The target is a DUF6252 family protein from Pontibacter, or possibly one domain of it.

Target sequence: MLPQPPGALAFQFSPDAWAAAPDEFVSVKKNGLAWAGVPEMHLNKATSTLTLLGIANRPADEEVLVLKLKFEGPGTYSLTKQQAYYYTTAGGHELTSAYELASCAAGVLEISGYDPAEMLLEGSFRVVLTKEQGGPETNAEAVTFTEGRFRGRVAI

Starting minibinder sequence: GLEVEVLKKYSMTLPDGVIFYIFEFKDENGEWFIAMVEKDGDDIDVDVDDLYDKDEIKEVVKELI

All structures and effects described here are computed, and none has been measured by experiment.

## Round 1: D47S

Under the D47S variant, interaction with the target is predicted to be favoured. Binder D47, on strand 4, hydrogen bonds to target Q82 but lies near the like-charged target E100. Serine only grazes Q82, so relief of repulsion probably outweighs the lost bond. The variant becomes the parent sequence.

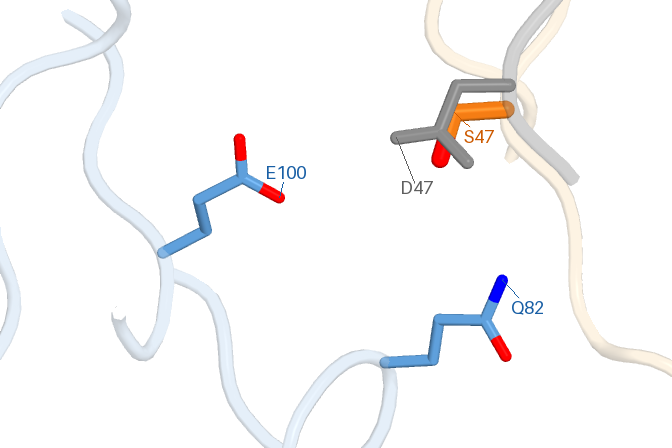
D47S near target Q82 and E100, with the old side chain in gray, the new one in orange and target residues in blue. These views use one predicted model apiece and draw its polar contacts as dashes; the text follows the consensus of the predictions, so the two can differ.

## Round 2: S11T/E31R/D50E

Against the parent sequence, S11T/E31R/D50E loses heavily on predicted affinity and is dropped. On binder strand 1, T11 preserves the backbone pairing with target H93 and L95. On strand 3, E31R forfeits hydrogen bonds to target N44 and T47 and a salt bridge to target K68. D50E removes a marginal loop contact with target Q82, and the pose shifts. Charge reversal is a plausible cause, though it is not isolated.

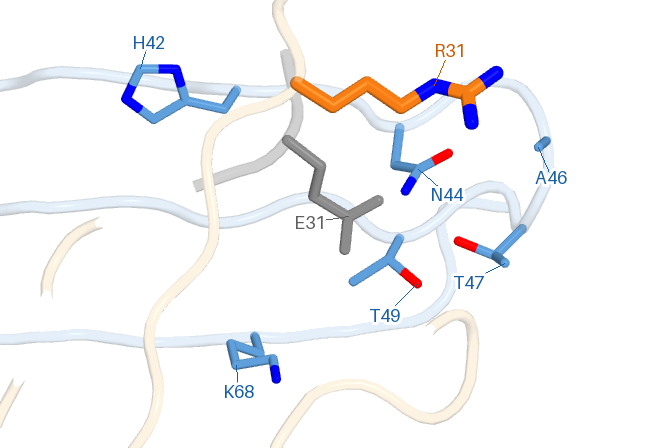
E31R with target N44, T47, T49 and K68.

## Round 3: M12Q

Grafting M12Q onto the parent sequence greatly loosens its modelled grip, and the change is set aside. Binder M12, on strand 1, rests against target L95 and P136. Glutamine retains this packing and adds a hydrogen bond to target E94, so the contacts do not explain the loss.

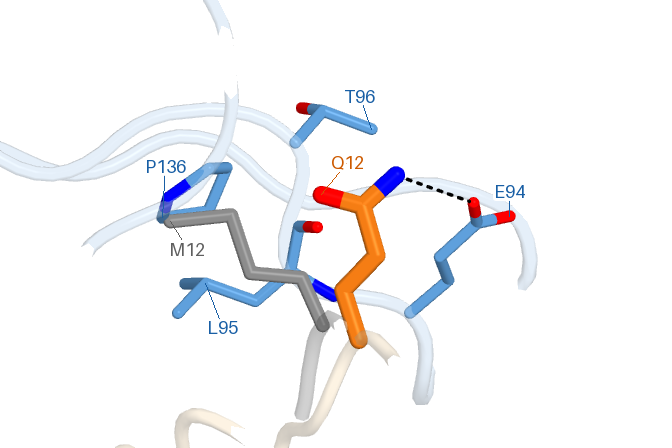
M12Q with target E94, L95, T96 and P136.

## Round 4: K8H/N29K/D50E

Under K8H/N29K/D50E, binding is expected to be strongly disfavoured, so the parent sequence stands. K8H removes a salt bridge from binder strand 1 to target E62, while the loop residue K29 gains a backbone hydrogen bond to target N44. As in round 2, binder E50 has no stable contact and binder V48 loses its backbone bond to target Q82. Both D50E and the lost salt bridge may contribute.

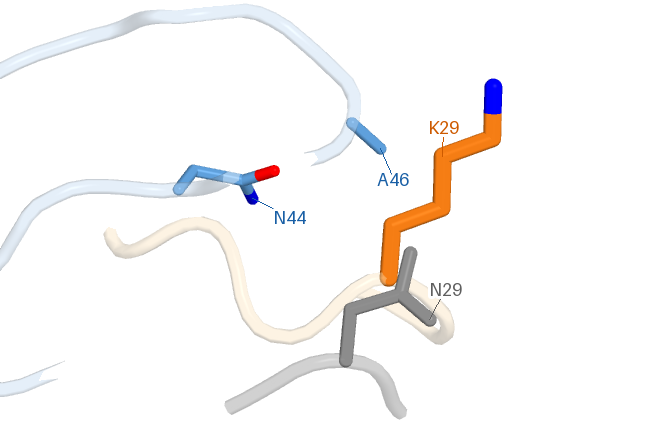
N29K beside target N44 and A46.

## Round 5: I22Q/E38T

I22Q/E38T loses to the parent sequence on computed affinity and is discarded. Binder I22, on strand 2, packs against target Y87 and L95, whereas glutamine retains only Y87. E38T removes a strand 3 charge near the like-charged target E132, but any relief may be outweighed by poorer hydrophobic packing.

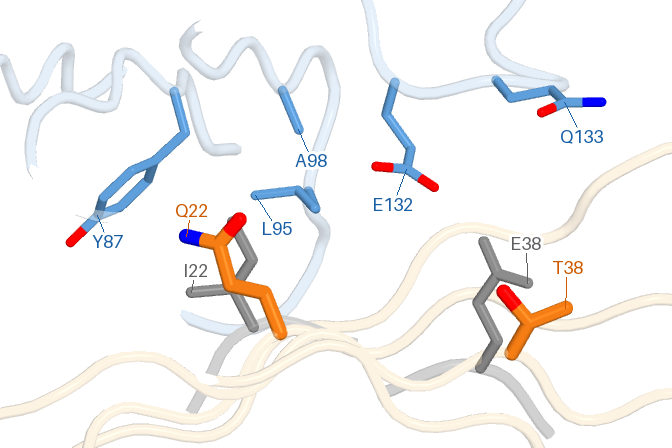
I22Q/E38T with target Y87, L95, A98 and E132.

## Round 6: K26L/D49E

Adding K26L/D49E improves the predicted grip, giving a new parent sequence. Binder position 26, on strand 2, makes no lasting contact as either residue. In the binder loop, E49 keeps the aspartate's salt bridge to target K68 and also packs against that lysine. Its extra methylene offers a likely explanation, although K26L could act indirectly.

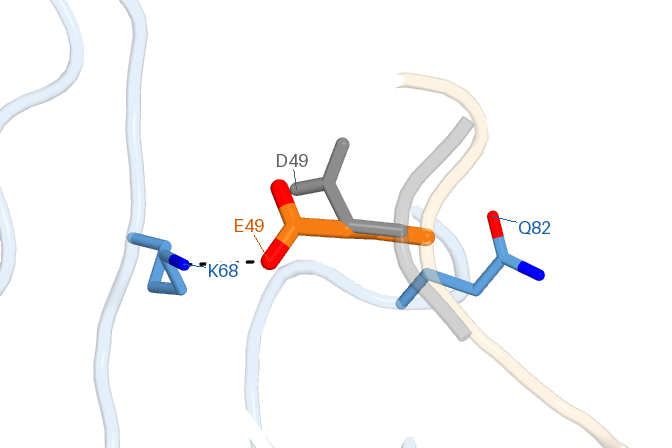
D49E with target K68 and Q82.

## Round 7: M12Q/F20N

Under M12Q/F20N, the modelled interaction is essentially unaffected, and the parent sequence is retained. Binder Q12 gives up packing on target S97 but hydrogen bonds to the backbone of target L95 and T96. On strand 2, F20N trades packing on target L95 and A98 for a hydrogen bond to target E132. The heavy penalty of round 3 does not recur, suggesting that the effect of M12Q depends on its surroundings.

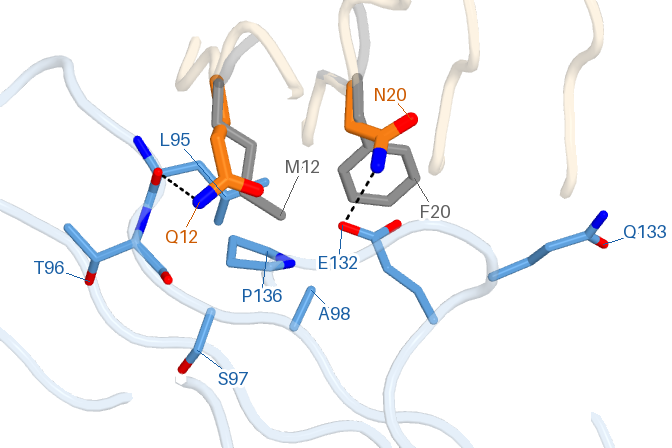
M12Q/F20N with target L95, T96, A98, E132 and P136.

## Round 8: W32F/I34V/M36L

Against the parent sequence, W32F/I34V/M36L roughly ties on predicted affinity and is not adopted. All lie on binder strand 3. F32 exchanges target F11 for T51 while keeping target L53, V66 and the backbone bond to K68. Binder V34 and L36 still meet target Y85, the former gaining Y87 and the latter losing E100. This surface appears to tolerate conservative hydrophobic replacements.

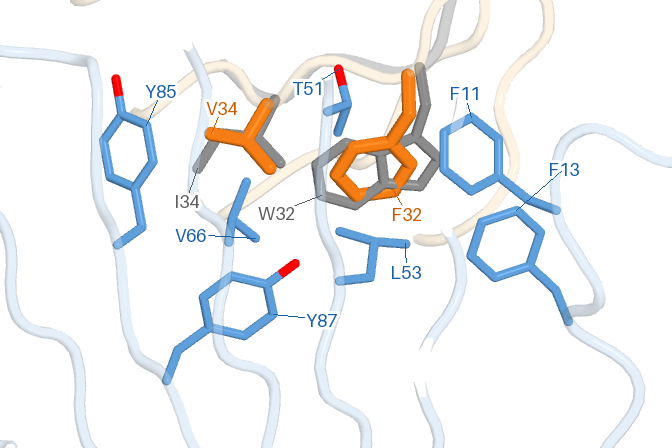
W32F and I34V with target F11, T51, L53, V66, Y85 and Y87.

## Round 9: I22V

Grafting I22V onto the parent sequence loosens its computed grip, so isoleucine stays. Valine still touches target Y87 and L95, but with one carbon fewer it probably fills the space less well. Together with round 5, this suggests that both size and hydrophobicity matter at binder position 22.

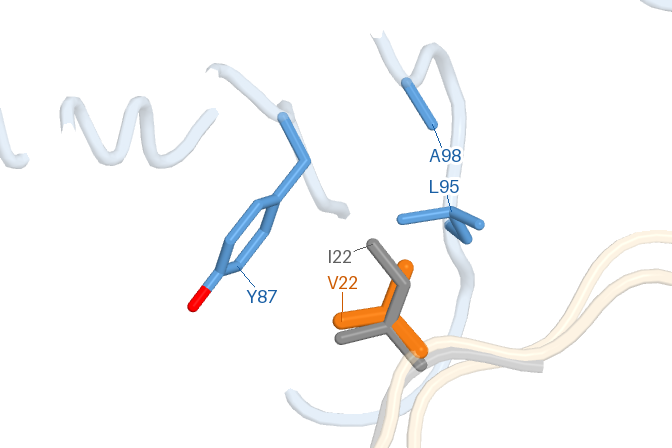
I22V with target Y87, L95 and A98.

## Round 10: L7A/L14F

Under L7A/L14F, binding is predicted to be disfavoured, and neither change is kept. On binder strand 1, position 7 has no persistent target contact before or after, while L14F extends packing from target G134 to G135 and P136. The contacts do not account for the decline. Truncating L7 may weaken the binder's own fold.

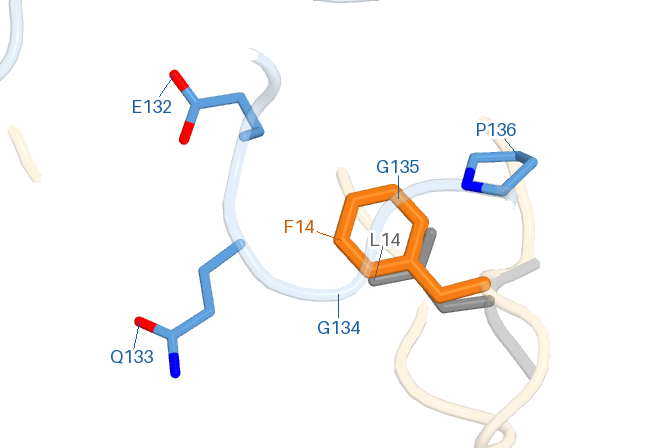
L14F beside target G134, G135 and P136.

## Round 11: F20N

The F20N variant approximately ties with the parent sequence on modelled affinity and is not carried forward. As in round 7, asparagine loses target L95 and A98 but hydrogen bonds to target E132. The polar contact seems to compensate for the missing ring.

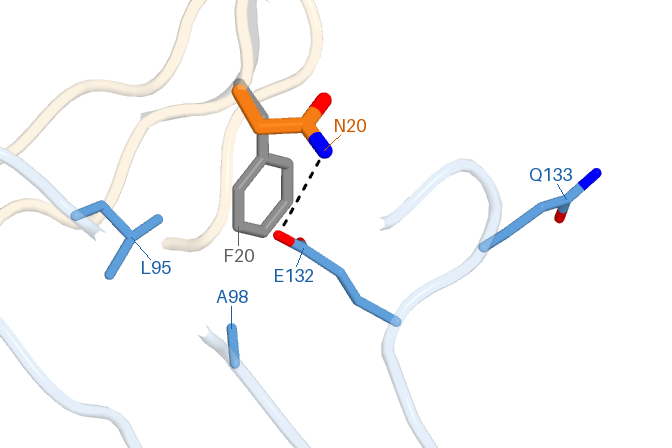
F20N with target L95, A98 and E132.

## Round 12: L14Q/E31Q

Introducing L14Q/E31Q greatly loosens the predicted grip, leaving the parent sequence in place. Binder Q14 still packs on target G134. Binder Q31 keeps the hydrogen bonds to target N44 and T47 but cannot form the salt bridge to K68. Round 2 also loses this bridge, which points to the charge of E31, although neither round tests it alone.

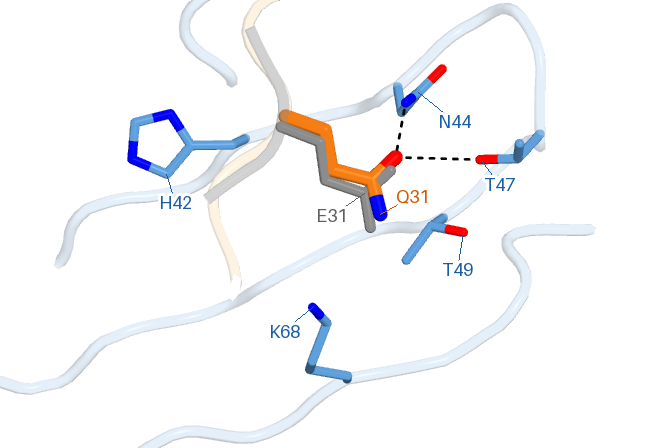
E31Q with target N44, T47, T49 and K68.

## Round 13: V6F/M12Q/W32F

Under V6F/M12Q/W32F, interaction is expected to be favoured, and the variant becomes the parent sequence. Binder position 6, on strand 1, remains without steady contact. Binder Q12 gives up packing on target L95 and S97 but hydrogen bonds to E94 and the L95 backbone. Binder F32 exchanges target F11 and V66 for F13, keeping L53 and the backbone bond to K68. Elsewhere, binder F20 reaches target G134 and G135, and binder N29 gains a backbone bond to target H42. Earlier variants containing M12Q or W32F bring no gain, so the benefit may lie in V6F or in the combination.

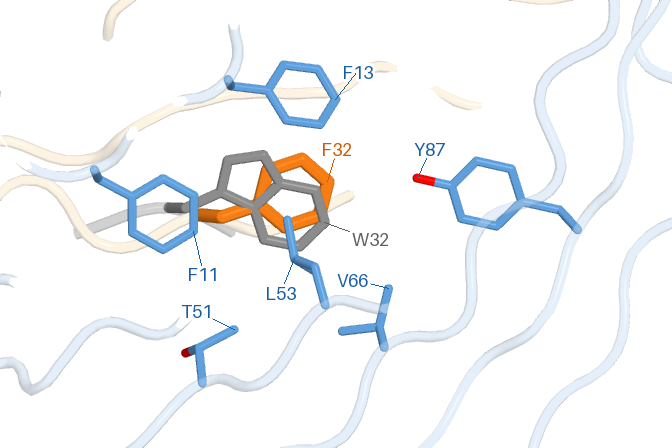
W32F with target F11, F13, L53 and V66.

## Round 14: E24K/F33Y

Against the parent sequence, E24K/F33Y loses heavily on predicted affinity and is dropped. Binder E24, on strand 2, hydrogen bonds to target Y87 despite lying near the like-charged target E62, and binder F33, on strand 3, only brushes target K68. The variant cannot be placed reliably on the target, so its contacts are unknown. Loss of the Y87 bond or disturbance of the binder's fold could be responsible.

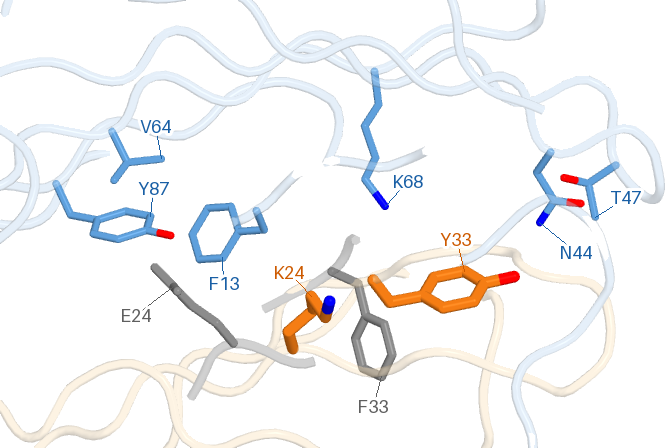
E24K/F33Y laid onto the parent sequence's pose, with target K68 and Y87.

## Round 15: I22F/N29Y/G30Q

Grafting I22F/N29Y/G30Q onto the parent sequence loosens its modelled grip, and the changes are discarded. Each adds packing: binder F22 on target A98, the loop residue Y29 on target A46, and Q30, on strand 3, on target H42. These gains do not explain the result. The ring may fit less well than isoleucine, or replacing glycine may strain the adjacent turn.

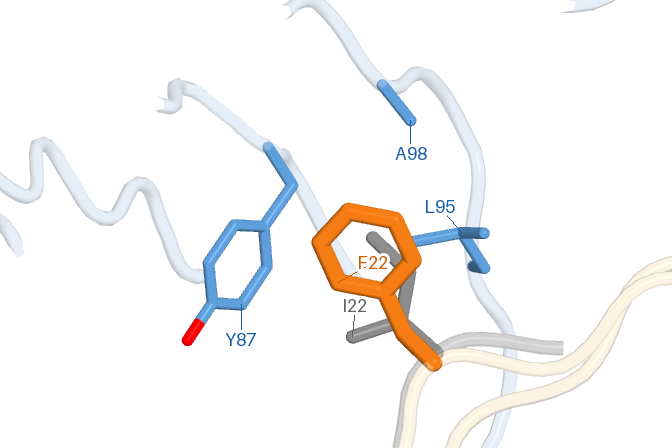
I22F with target Y87, L95 and A98.

## Round 16: E3K

Under E3K, the predicted interaction is largely unaffected, and the parent sequence is kept. This loop position near the binder's N-terminus makes no sustained target contact with either charge, which probably explains the tolerance.

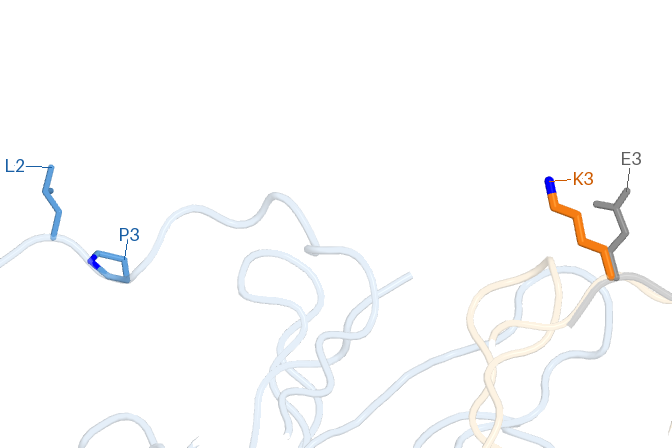
E3K with target L2 and P3.

## The final design and the target's preferences

The best design is that of round 13. It carries V6F/M12Q/K26L/W32F/D47S/D49E, has a confidently modelled interface and is predicted to bind far better than the starting design.

Final sequence: GLEVEFLKKYSQTLPDGVIFYIFEFLDENGEFFIAMVEKDGDDIDVSVEDLYDKDEIKEVVKELI

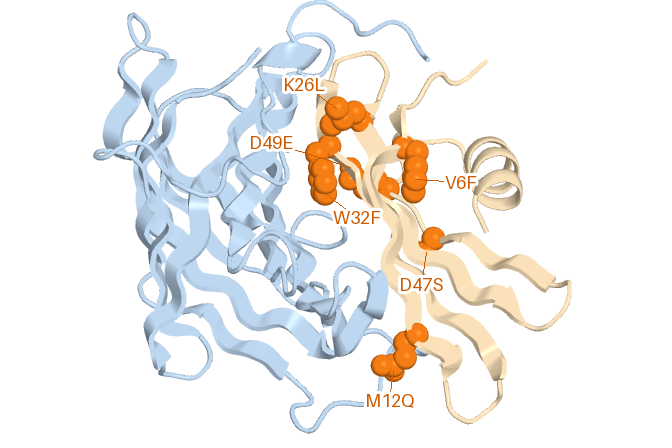
The final complex, with the target in pale blue, the binder in pale orange and side chains that differ from the start as orange spheres.

The predictions favour a binder that pairs its backbone with target H93 and L95 at position 11 and covers the neighbouring hydrophobic surface. Binder Y10, never varied, packs on target Y87 and L95 and hydrogen bonds to E62. Isoleucine is preferred at binder position 22, where valine is poorer, as are the variants containing glutamine or phenylalanine. Aromatic residues suit binder position 32 against target L53, and aliphatic ones suit positions 34 and 36 against target Y85. Binder position 20 accepts phenylalanine or asparagine, while glutamine at 12 depends on context.

Among the polar contacts, the predictions favour glutamates at binder positions 31 and 49 beside target K68, and neutral serine over aspartate at 47, near target E100. Binder K8, E24 and D50 are best retained, although the evidence comes only from combined changes. The models argue chiefly against removing the charge at position 31, shrinking position 22, and adding bulk on the assumption that more contact means tighter binding.